The target is a C-phycocyanin linker protein from Cyanophyceae.

Target sequence: MVGLAEASRLGIRAFEESERVELRPNFTESDVQAVILTAYRQVMGNEHLMQRERLTSAESLLRQGEITVRDFVRALAVSELYRKKFFYGNSQVRFIELNYKHLLGRAPYDESEIAFHVDLYNEEGYEAEINSYLDSPEYLESFGENVVPYYRGFATQRGQWTVGFNRM

Starting nanobody, numbered sequentially: EVQLVESGGGLVQPGGSLRLSCAASGFTVSSYVMAWFRQAPGKEREFVAESSRRGGTDYGASVVGRFTMSRDDSKNTVYLQMNSLRAEDTAVYYCAASDGYSGSAPFAYWGQGTLVTVSS

The two are predicted to dock like this:
Amino acid sequence: MVGLAEASRLGIRAFEESERVELRPNFTESDVQAVILTAYRQVMGNEHLMQRERLTSAESLLRQGEITVRDFVRALAVSELYRKKFFYGNSQVRFIELNYKHLLGRAPYDESEIAFHVDLYNEEGYEAEINSYLDSPEYLESFGENVVPYYRGFATQRGQWTVGFNRM
Amino acid sequence: EVQLVESGGGLVQPGGSLRLSCAASGFTVSSYVMAWFRQAPGKEREFVAESSRRGGTDYGASVVGRFTMSRDDSKNTVYLQMNSLRAEDTAVYYCAASDGYSGSAPFAYWGQGTLVTVSS
């Protein structure tokens, strides 16, 4: 654990400088706490949640190593809190834009991505819509099982200017 | 003209059961995501259940295991079977529909609601 604890701390700092936070084998409580807070910040937009808003069962499973970070992110995105914050009060297009931001770290690139997710929600429902991001090849290639999603820079900037124009 | 009309609300004892219906006109329920919401006095509107066009269902945490949503496309109607009712389930229950393209919110069409009261 000694080398792993120091590597975890160094890895956390490197990820923070590059906006990359990862849960590695033999993680410490400090490591998993950083992952949890970063995931809340990324997915819910706020790491300062009220105690009743915390997903304590999912947090416990993550601490025990029973689920991955991707599983924890899924739990956040399917939660009632996520629906309340981002789904009920927004157009479906805006909800999809927020899902891309929160779960893939970018804006949708074009209208075809938006149309795909509109149809997916209508055909398969809310959880299918969420899972389509987390189970995508893009998610796995970018974040794998144990990296918290983060803003991915250049791809997001190129996509943003095309998103939403046709909705207006 | 889209309309959603809820029915089946009423007074029921704790532990009892009640079945709500939502009859749709002006559209076909099979073409829409259908949902149930509820609002208790002094509280925010709460998600209860939804059914995708292919019939997959999802439930709010406070009702999972006790409530079952279903739809009957031949009658253009969705149902909410509510079992093991508790005082906390007292609310006005609303049916809602989404086609993904309407309004500024995912559910653009709403019924007027039906009151469910759970008390002895």
């Amino acid at each position: 654990m000694v080398g792993l604890a120091e590597a975890s701390r160094l890895g956390i700092r490197a990820f923070e400088e590059s906006e990359r936070v990862e849960l590695r084998p033999n993680f410490t409580e400090s490591d998993v706490q950083a992952v949890i807070l970063t995931a809340y910040r990324q997915v819910m937009g706020n790491e300062h949640l009220m105690q009743r808003e915390r997903l304590t069962s999912a947090e416990s499973l993550l601490r025990q190593g029973e689920i991955t970070v991707r599983d924890f992110v899924r739990a956040l995105a399917v939660s009632e809190l996520y629906r309340k914050k981002f789904f009920y009060g927004n157009s479906q297009v805006r909800f999809i834009e927020l899902n891309y931001k929160h779960l893939l770290g970018r804006a949708p690139y074009d209208e075809s991505e938006i149309a795909f997710h509109v149809d997916l929600y209508n055909e398969e429902g809310y959880e299918a819509e969420i899972n389509s991001y987390l189970d995508s090849p893009e998610y796995l290639e970018s974040f794998g099982e144990n990296v918290v999603p983060y803003y991915r820079g250049f791809a997001t900037q190129r996509g943003q200017w095309t998103v939403g124009f046709n909705r207006m | 003209e889209v309309q959603l009309v809820e029915s089946g609300g009423g007074l029921v004892q704790p532990g009892g059961s009640l079945r709500l219906s939502c009859a749709a006109s002006g559209f076909t329920v099979s073409s829409y995501v259908m949902a149930w919401f509820r609002q208790a006095p002094g509280k925010e509107r709460e998600f209860v259940a939804e059914s995708s066009r292919r019939g997959g269902t999802d439930y709010g945490a406070s009702v999972v295991g006790r409530f079952t949503m279903s739809r009957d496309d031949s009658k253009n109607t969705v149902y909410l079977q509510m079992n093991s009712l508790r005082a906390e389930d007292t609310a006005v229950y609303y049916c809602a529909a989404s086609d993904g393209y309407s309004g500024s919110a995912p559910f653009a069409y709403w019924g007027q609601g039906t009151l469910v009261t759970v008390s002895s």

None of these binders has been made or assayed, so all structures and effects on binding are predictions.

## S104N

Binder residue S104, in CDR3, forms a backbone hydrogen bond with target S91. The calculation is indifferent to the replacement S104N, so the starting design remains the current lead. Asparagine keeps the same bond, and a main-chain contact probably depends little on which small polar side chain is attached.

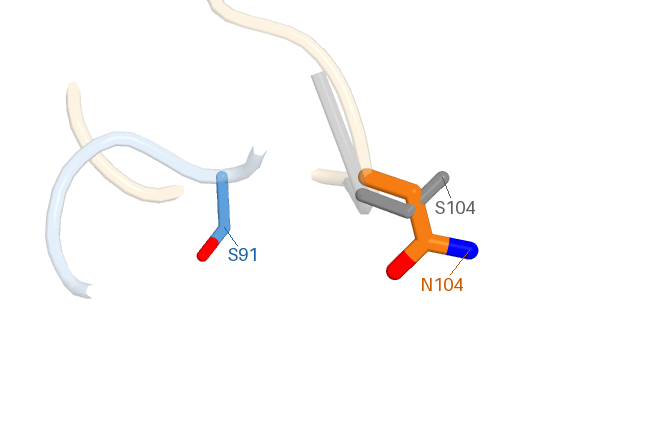
S104N beside target S91, with the old side chain in gray, the new one in orange and target residues in blue. Here and below, any dashes link polar atoms that lie close in one sampled model; only those that persist from model to model count as bonds in the text.

## G100N

G100N adds a side chain at a CDR3 glycine that only grazes target Q92, V118 and N122. This mutant is disfavored by the calculation and yields no reliable pose. The loop may need the close approach or backbone freedom that glycine allows.

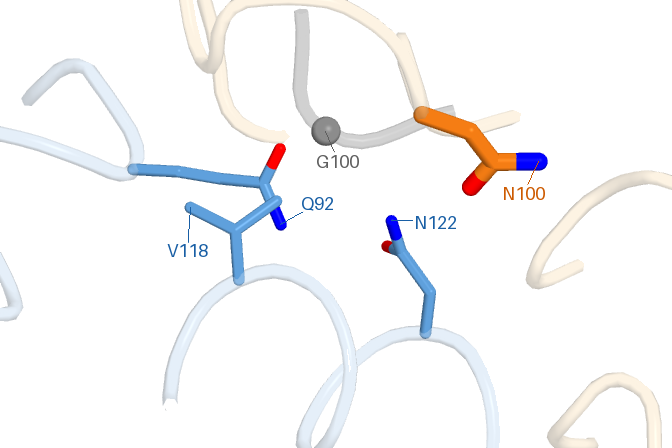
G100N with target Q92, V118 and N122.

## S98G

Binder S98, also in CDR3, lies at the edge of contact with target Y121 and N122. The calculation disfavors S98G, leaving the binding mode uncertain. Such faint contacts hardly explain the result, though glycine may loosen the base of the loop.

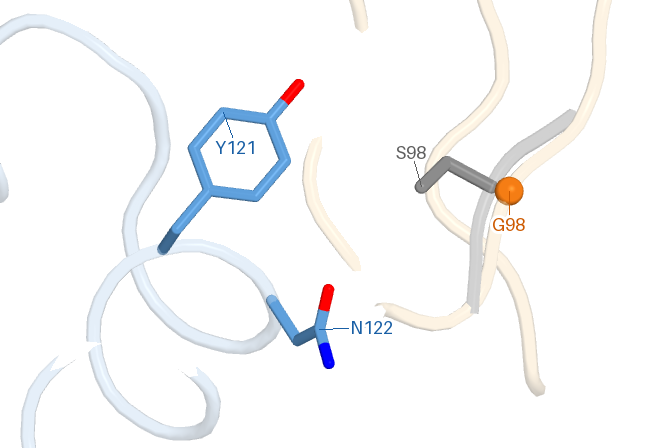
S98G with target Y121 and N122.

## G56I

The replacement G56I falls in CDR2, where the glycine has no consistent contact with the target. It is strongly favored and becomes the current lead. I56 packs against target E124, while binder R54 gives up its backbone hydrogen bond and salt bridge with target E123. Glutamate has a nonpolar stem beneath its charged tip, and covering that stem plausibly outweighs the loss of exposed polar contacts.

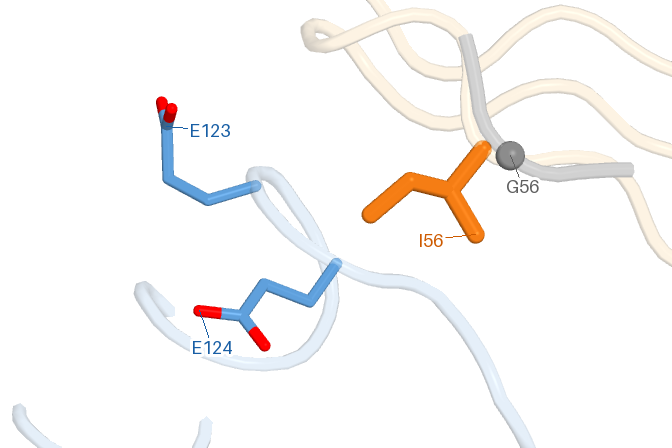
G56I with target E123 and E124.

## S52L

In CDR2, S52 hydrogen bonds to the backbone of target E123 and rests against E124. The mutant S52L, built on the lead carrying I56, is strongly disfavored. It has no dependable pose. Leucine cannot supply a side-chain hydrogen bond and is probably too large for a position so near the target's main chain.

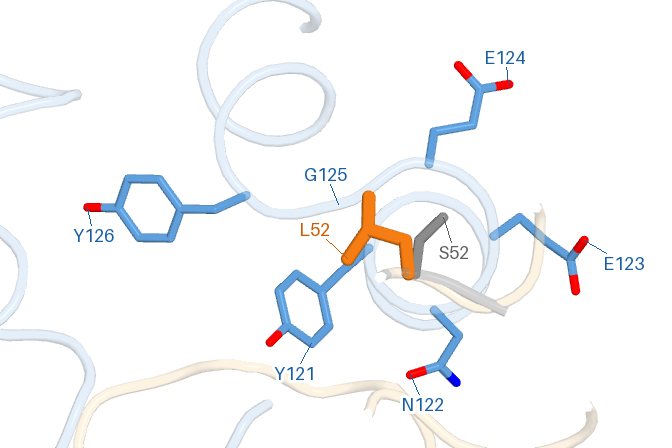
S52L overlaid on the earlier design's pose, with target Y121 through Y126.

## S52I

S52I puts a β-branched side chain in place of the serine that contacts target E123 and E124. The calculation strongly disfavors it and finds no convincing placement. Like leucine, isoleucine adds bulk and removes the hydroxyl, so the same explanation may apply.

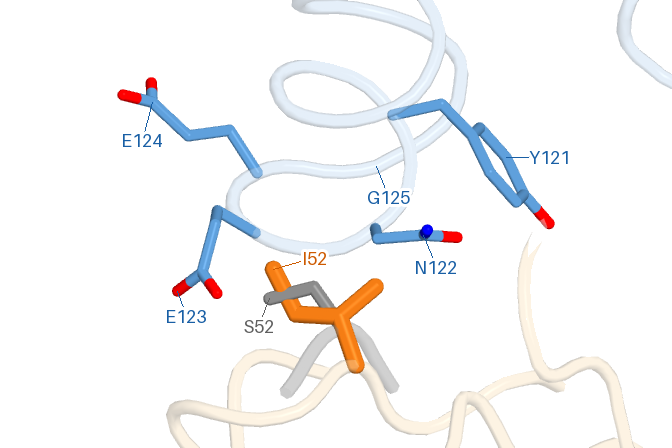
S52I with target Y121 through G125.

## S52N

With S52N, the serine bonded to the backbone of target E123 becomes an amide, which can also donate hydrogen bonds. This replacement is strongly disfavored, and its pose is unresolved. Polarity alone seems insufficient: the site probably needs serine's short reach as well.

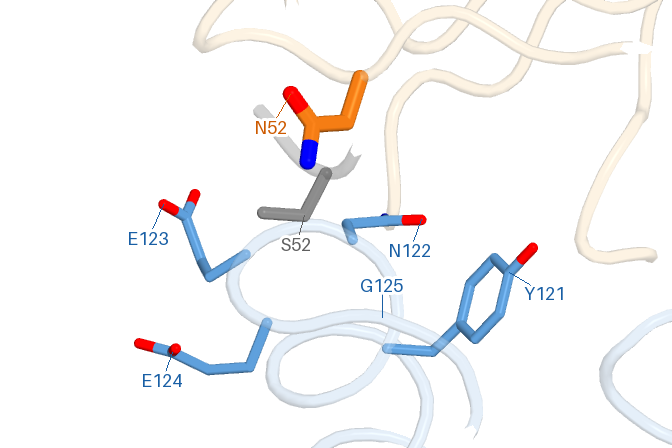
S52N with target Y121 through G125.

## V33R

V33, in the binder's CDR1, packs against target Y121 and N122. V33R is heavily disfavored by the calculation, with no trustworthy complex. A compact nonpolar side chain suits the tyrosine ring, whereas arginine would likely crowd the site and bury a charge.

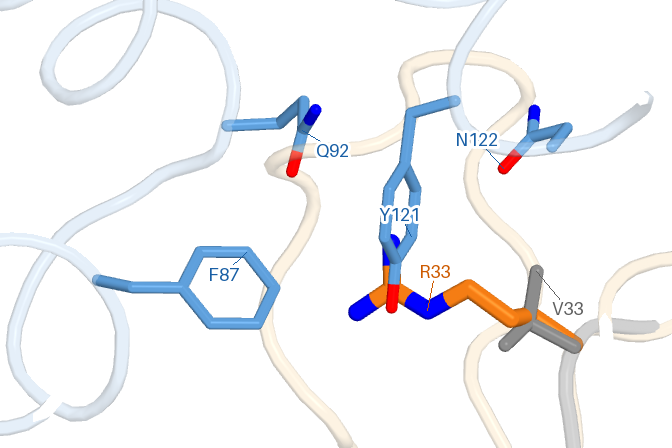
V33R overlaid on the earlier design's pose, with target F87, Q92, Y121 and N122.

## D58Y

Binder D58, in CDR2, forms a salt bridge with target R83 but also presses against the like-charged E127. The calculation strongly disfavors the replacement D58Y. No reliable pose shows where the ring goes. This lead may depend on the salt bridge, or the tyrosine hydroxyl may be hard to accommodate.

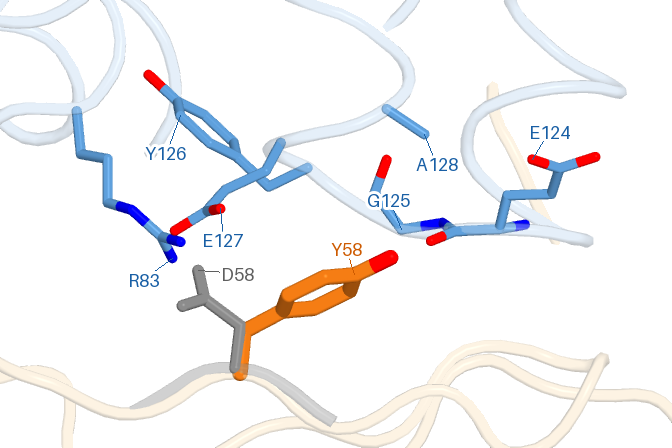
D58Y overlaid on the earlier design's pose, with target R83 and E124 through A128.

## R54Y

In the current lead, CDR2 residue R54 lies against target E123 and forms a salt bridge with E124. R54Y is strongly disfavored, and the binder's placement becomes uncertain. A neutral ring cannot balance these adjacent glutamates, which suggests that the positive charge matters.

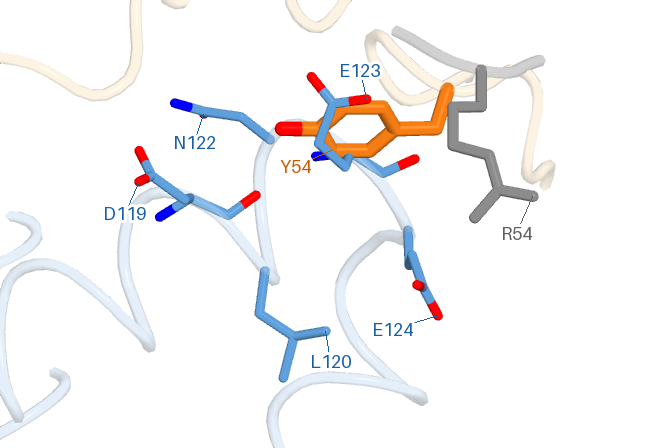
R54Y overlaid on the earlier design's pose, with target D119, L120, N122, E123 and E124.

## S52R

S52R brings a positive charge to the CDR2 serine that touches target E123 and E124. The calculation strongly disfavors this mutant and settles on no pose. Even a complementary charge fails to substitute for serine. Leucine, isoleucine, asparagine and arginine are all larger, so lack of room is the simplest shared explanation.

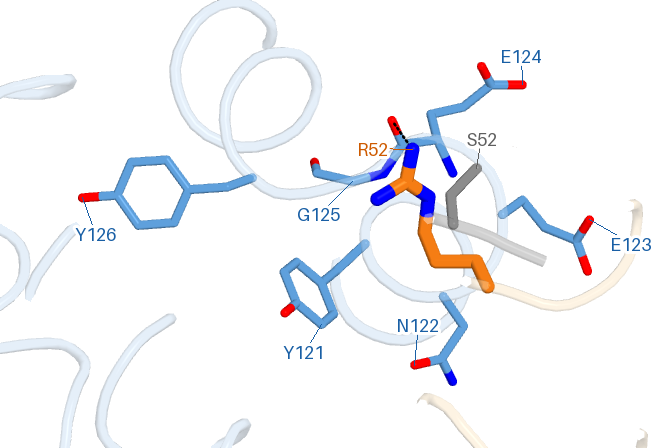
S52R with target Y121 through Y126.

## F107V

F107, in CDR3, packs against target F87. Shrinking it with F107V is strongly disfavored and gives no credible binding mode. Valine is hydrophobic, but probably too short to replace the contact between aromatic rings.

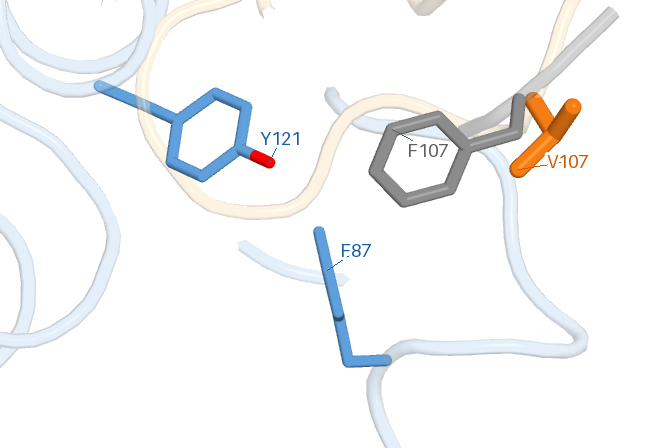
F107V overlaid on the earlier design's pose, with target F87 and Y121.

## S102P

The replacement S102P changes a CDR3 serine that makes no lasting contact with the target. The calculation favors it, and this mutant, carrying I56 and P102, becomes the current lead. P102 packs on target V118, and its backbone hydrogen bonds with the backbone of Q92 and V93. Proline restricts the main chain and may hold the loop in a shape suited to these contacts.

The effect also reaches CDR2, where binder D58 loses its salt bridge with target R83 and gains hydrogen bonds to the backbone of Y126 and E127.

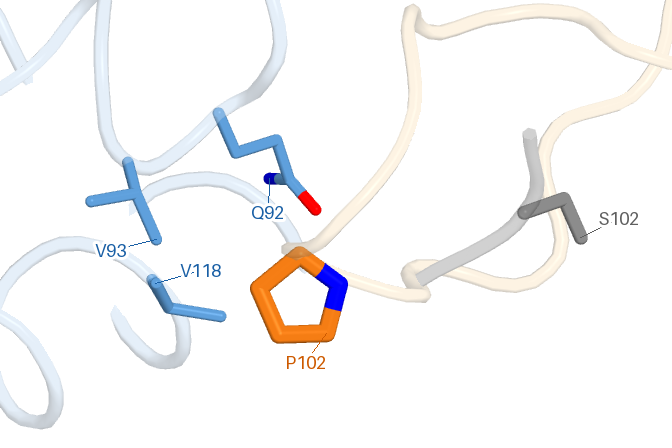
S102P with target Q92, V93 and V118, the old binder overlaid on the new pose.

## D58F

Binder D58 now bonds to the backbone of target Y126 and E127, while still sitting against the negative charge of E127. D58F is favored by the calculation and joins I56 and P102 in the current lead. The ring packs against target V78, R83, Y126 and E127, so the gain probably comes from covering nonpolar surface and removing charge repulsion.

Tyrosine at this position was strongly disfavored, but it was tried before S102P, when D58 still paired with R83. Either the hydroxyl or the changed background could explain the difference.

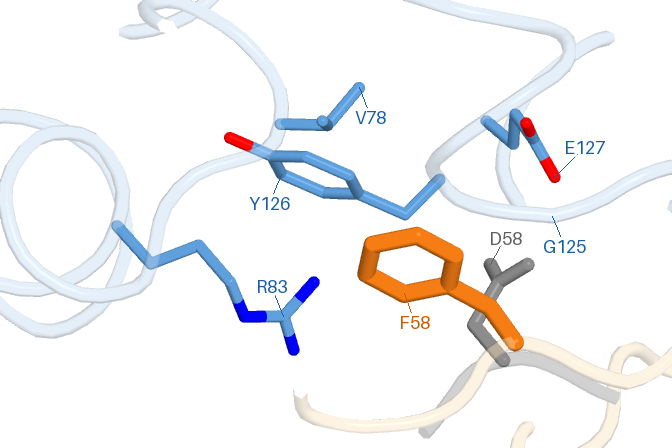
D58F with target V78, R83, G125, Y126 and E127.

## F58R

F58R exchanges the binder ring lying among target V78, R83, Y126 and E127 for a cation. The calculation strongly disfavors it. R58 forms a salt bridge with E127 and packs against it, but the contacts with V78, R83 and Y126 disappear, and binder E50 stops packing on target Y121. The ion pair apparently cannot repay the lost packing, and nearby target R83 may repel the new charge.

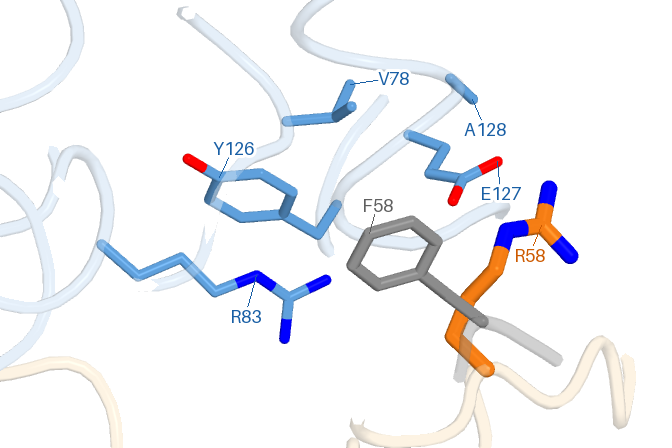
F58R with target V78, R83, Y126, E127 and A128.

## F107L

In the current lead, binder F107 contacts both F87 and Y88 of the target. The mutant F107L is heavily disfavored, with no dependable pose. Leucine reaches farther than valine, yet it too lacks the broad, flat face that these aromatic neighbors seem to require.

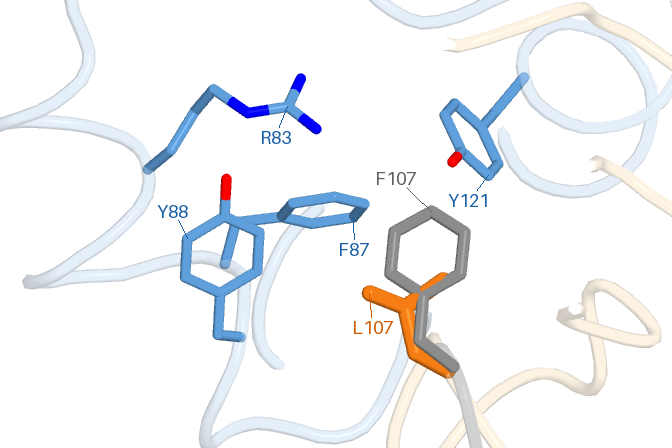
F107L overlaid on the earlier design's pose, with target R83, F87, Y88 and Y121.

## P106F

The neighboring CDR3 residue, P106, also rests on target F87 and Y88. The calculation strongly disfavors P106F. The new ring keeps contact with F87 and reaches target Q92 and Y121, but leaves Y88. Elsewhere, binder E50 loses a salt bridge with target R83, binder F58 separates from target V78, and binder P102 loses its backbone bond with target Q92. These scattered losses suggest that the bulkier, less constrained residue shifts the whole binder.

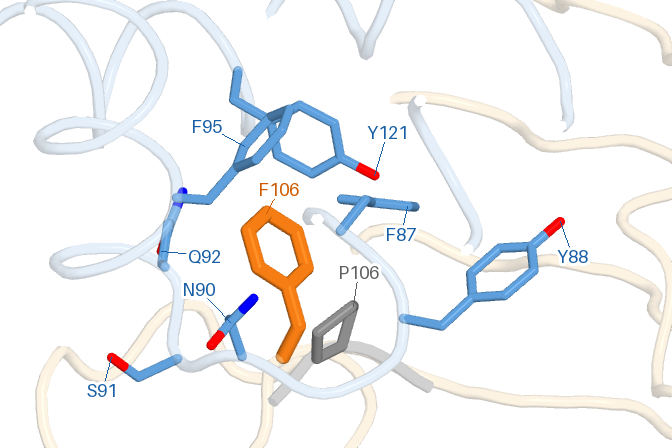
P106F with target F87, Y88, N90, S91, Q92, F95 and Y121.

## F107I

F107I places a branched aliphatic side chain where the binder's phenylalanine meets target F87 and Y88. It is strongly disfavored, and no reliable complex emerges. Together with valine and leucine, this suggests that the position needs the size or shape of a ring as well as hydrophobicity.

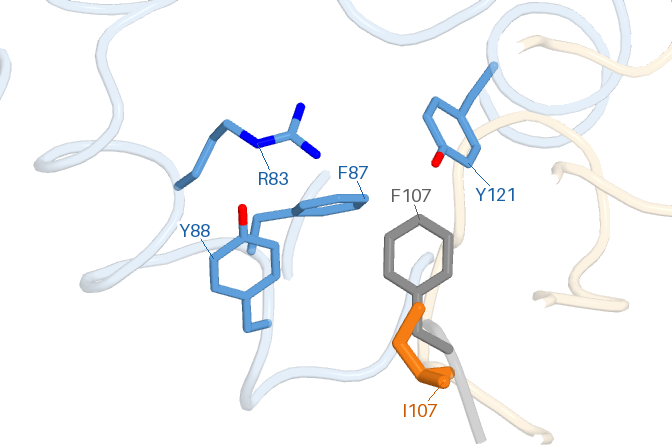
F107I overlaid on the earlier design's pose, with target R83, F87, Y88 and Y121.

## What the target asks of a binder

The best design carries G56I, D58F and S102P. The calculation strongly favors it over the starting nanobody and models its interface with confidence.

Final sequence: EVQLVESGGGLVQPGGSLRLSCAASGFTVSSYVMAWFRQAPGKEREFVAESSRRGITFYGASVVGRFTMSRDDSKNTVYLQMNSLRAEDTAVYYCAASDGYPGSAPFAYWGQGTLVTVSS

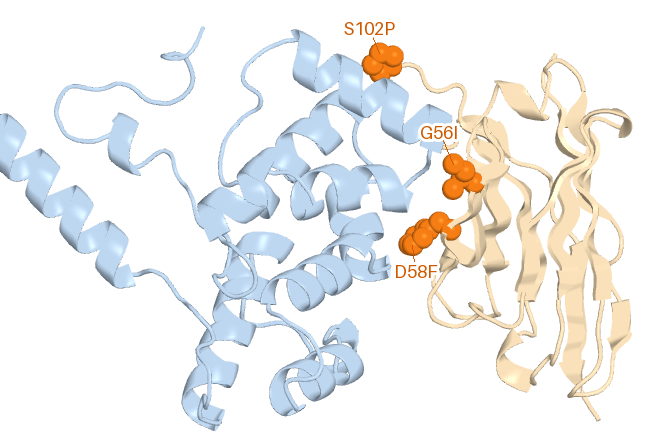
The final complex, with the target in pale blue, the binder in pale orange and the side chains that differ from the start as orange spheres.

Against the target's acidic E123 and E124, the predictions favor a small serine at binder position 52, a positive arginine at 54 and a nonpolar isoleucine at 56. Binder R53 and E50 also form salt bridges, with target E123 and R83 respectively, though neither was varied. With P102 present, phenylalanine is preferred at 58, covering target V78, R83, Y126 and E127.

Around target V118, Y121 and N122, the predictions favor compact binder residues: V33, S98, G100 and P102, with the proline also making backbone bonds to target Q92 and V93. The target's aromatic F87 and Y88 are best met by binder P106 and F107, supported by framework F37 against Y88. Binder position 104 makes a backbone contact and accepted either serine or asparagine in the starting design.

The predictions argue against enlarging binder positions 33, 52, 100 or 106, putting glycine at 98, removing the charge at 54, or exchanging the ring at 107 for an aliphatic side chain. At 58, they disfavor tyrosine in the background tried, and they prefer broad packing to an arginine salt bridge.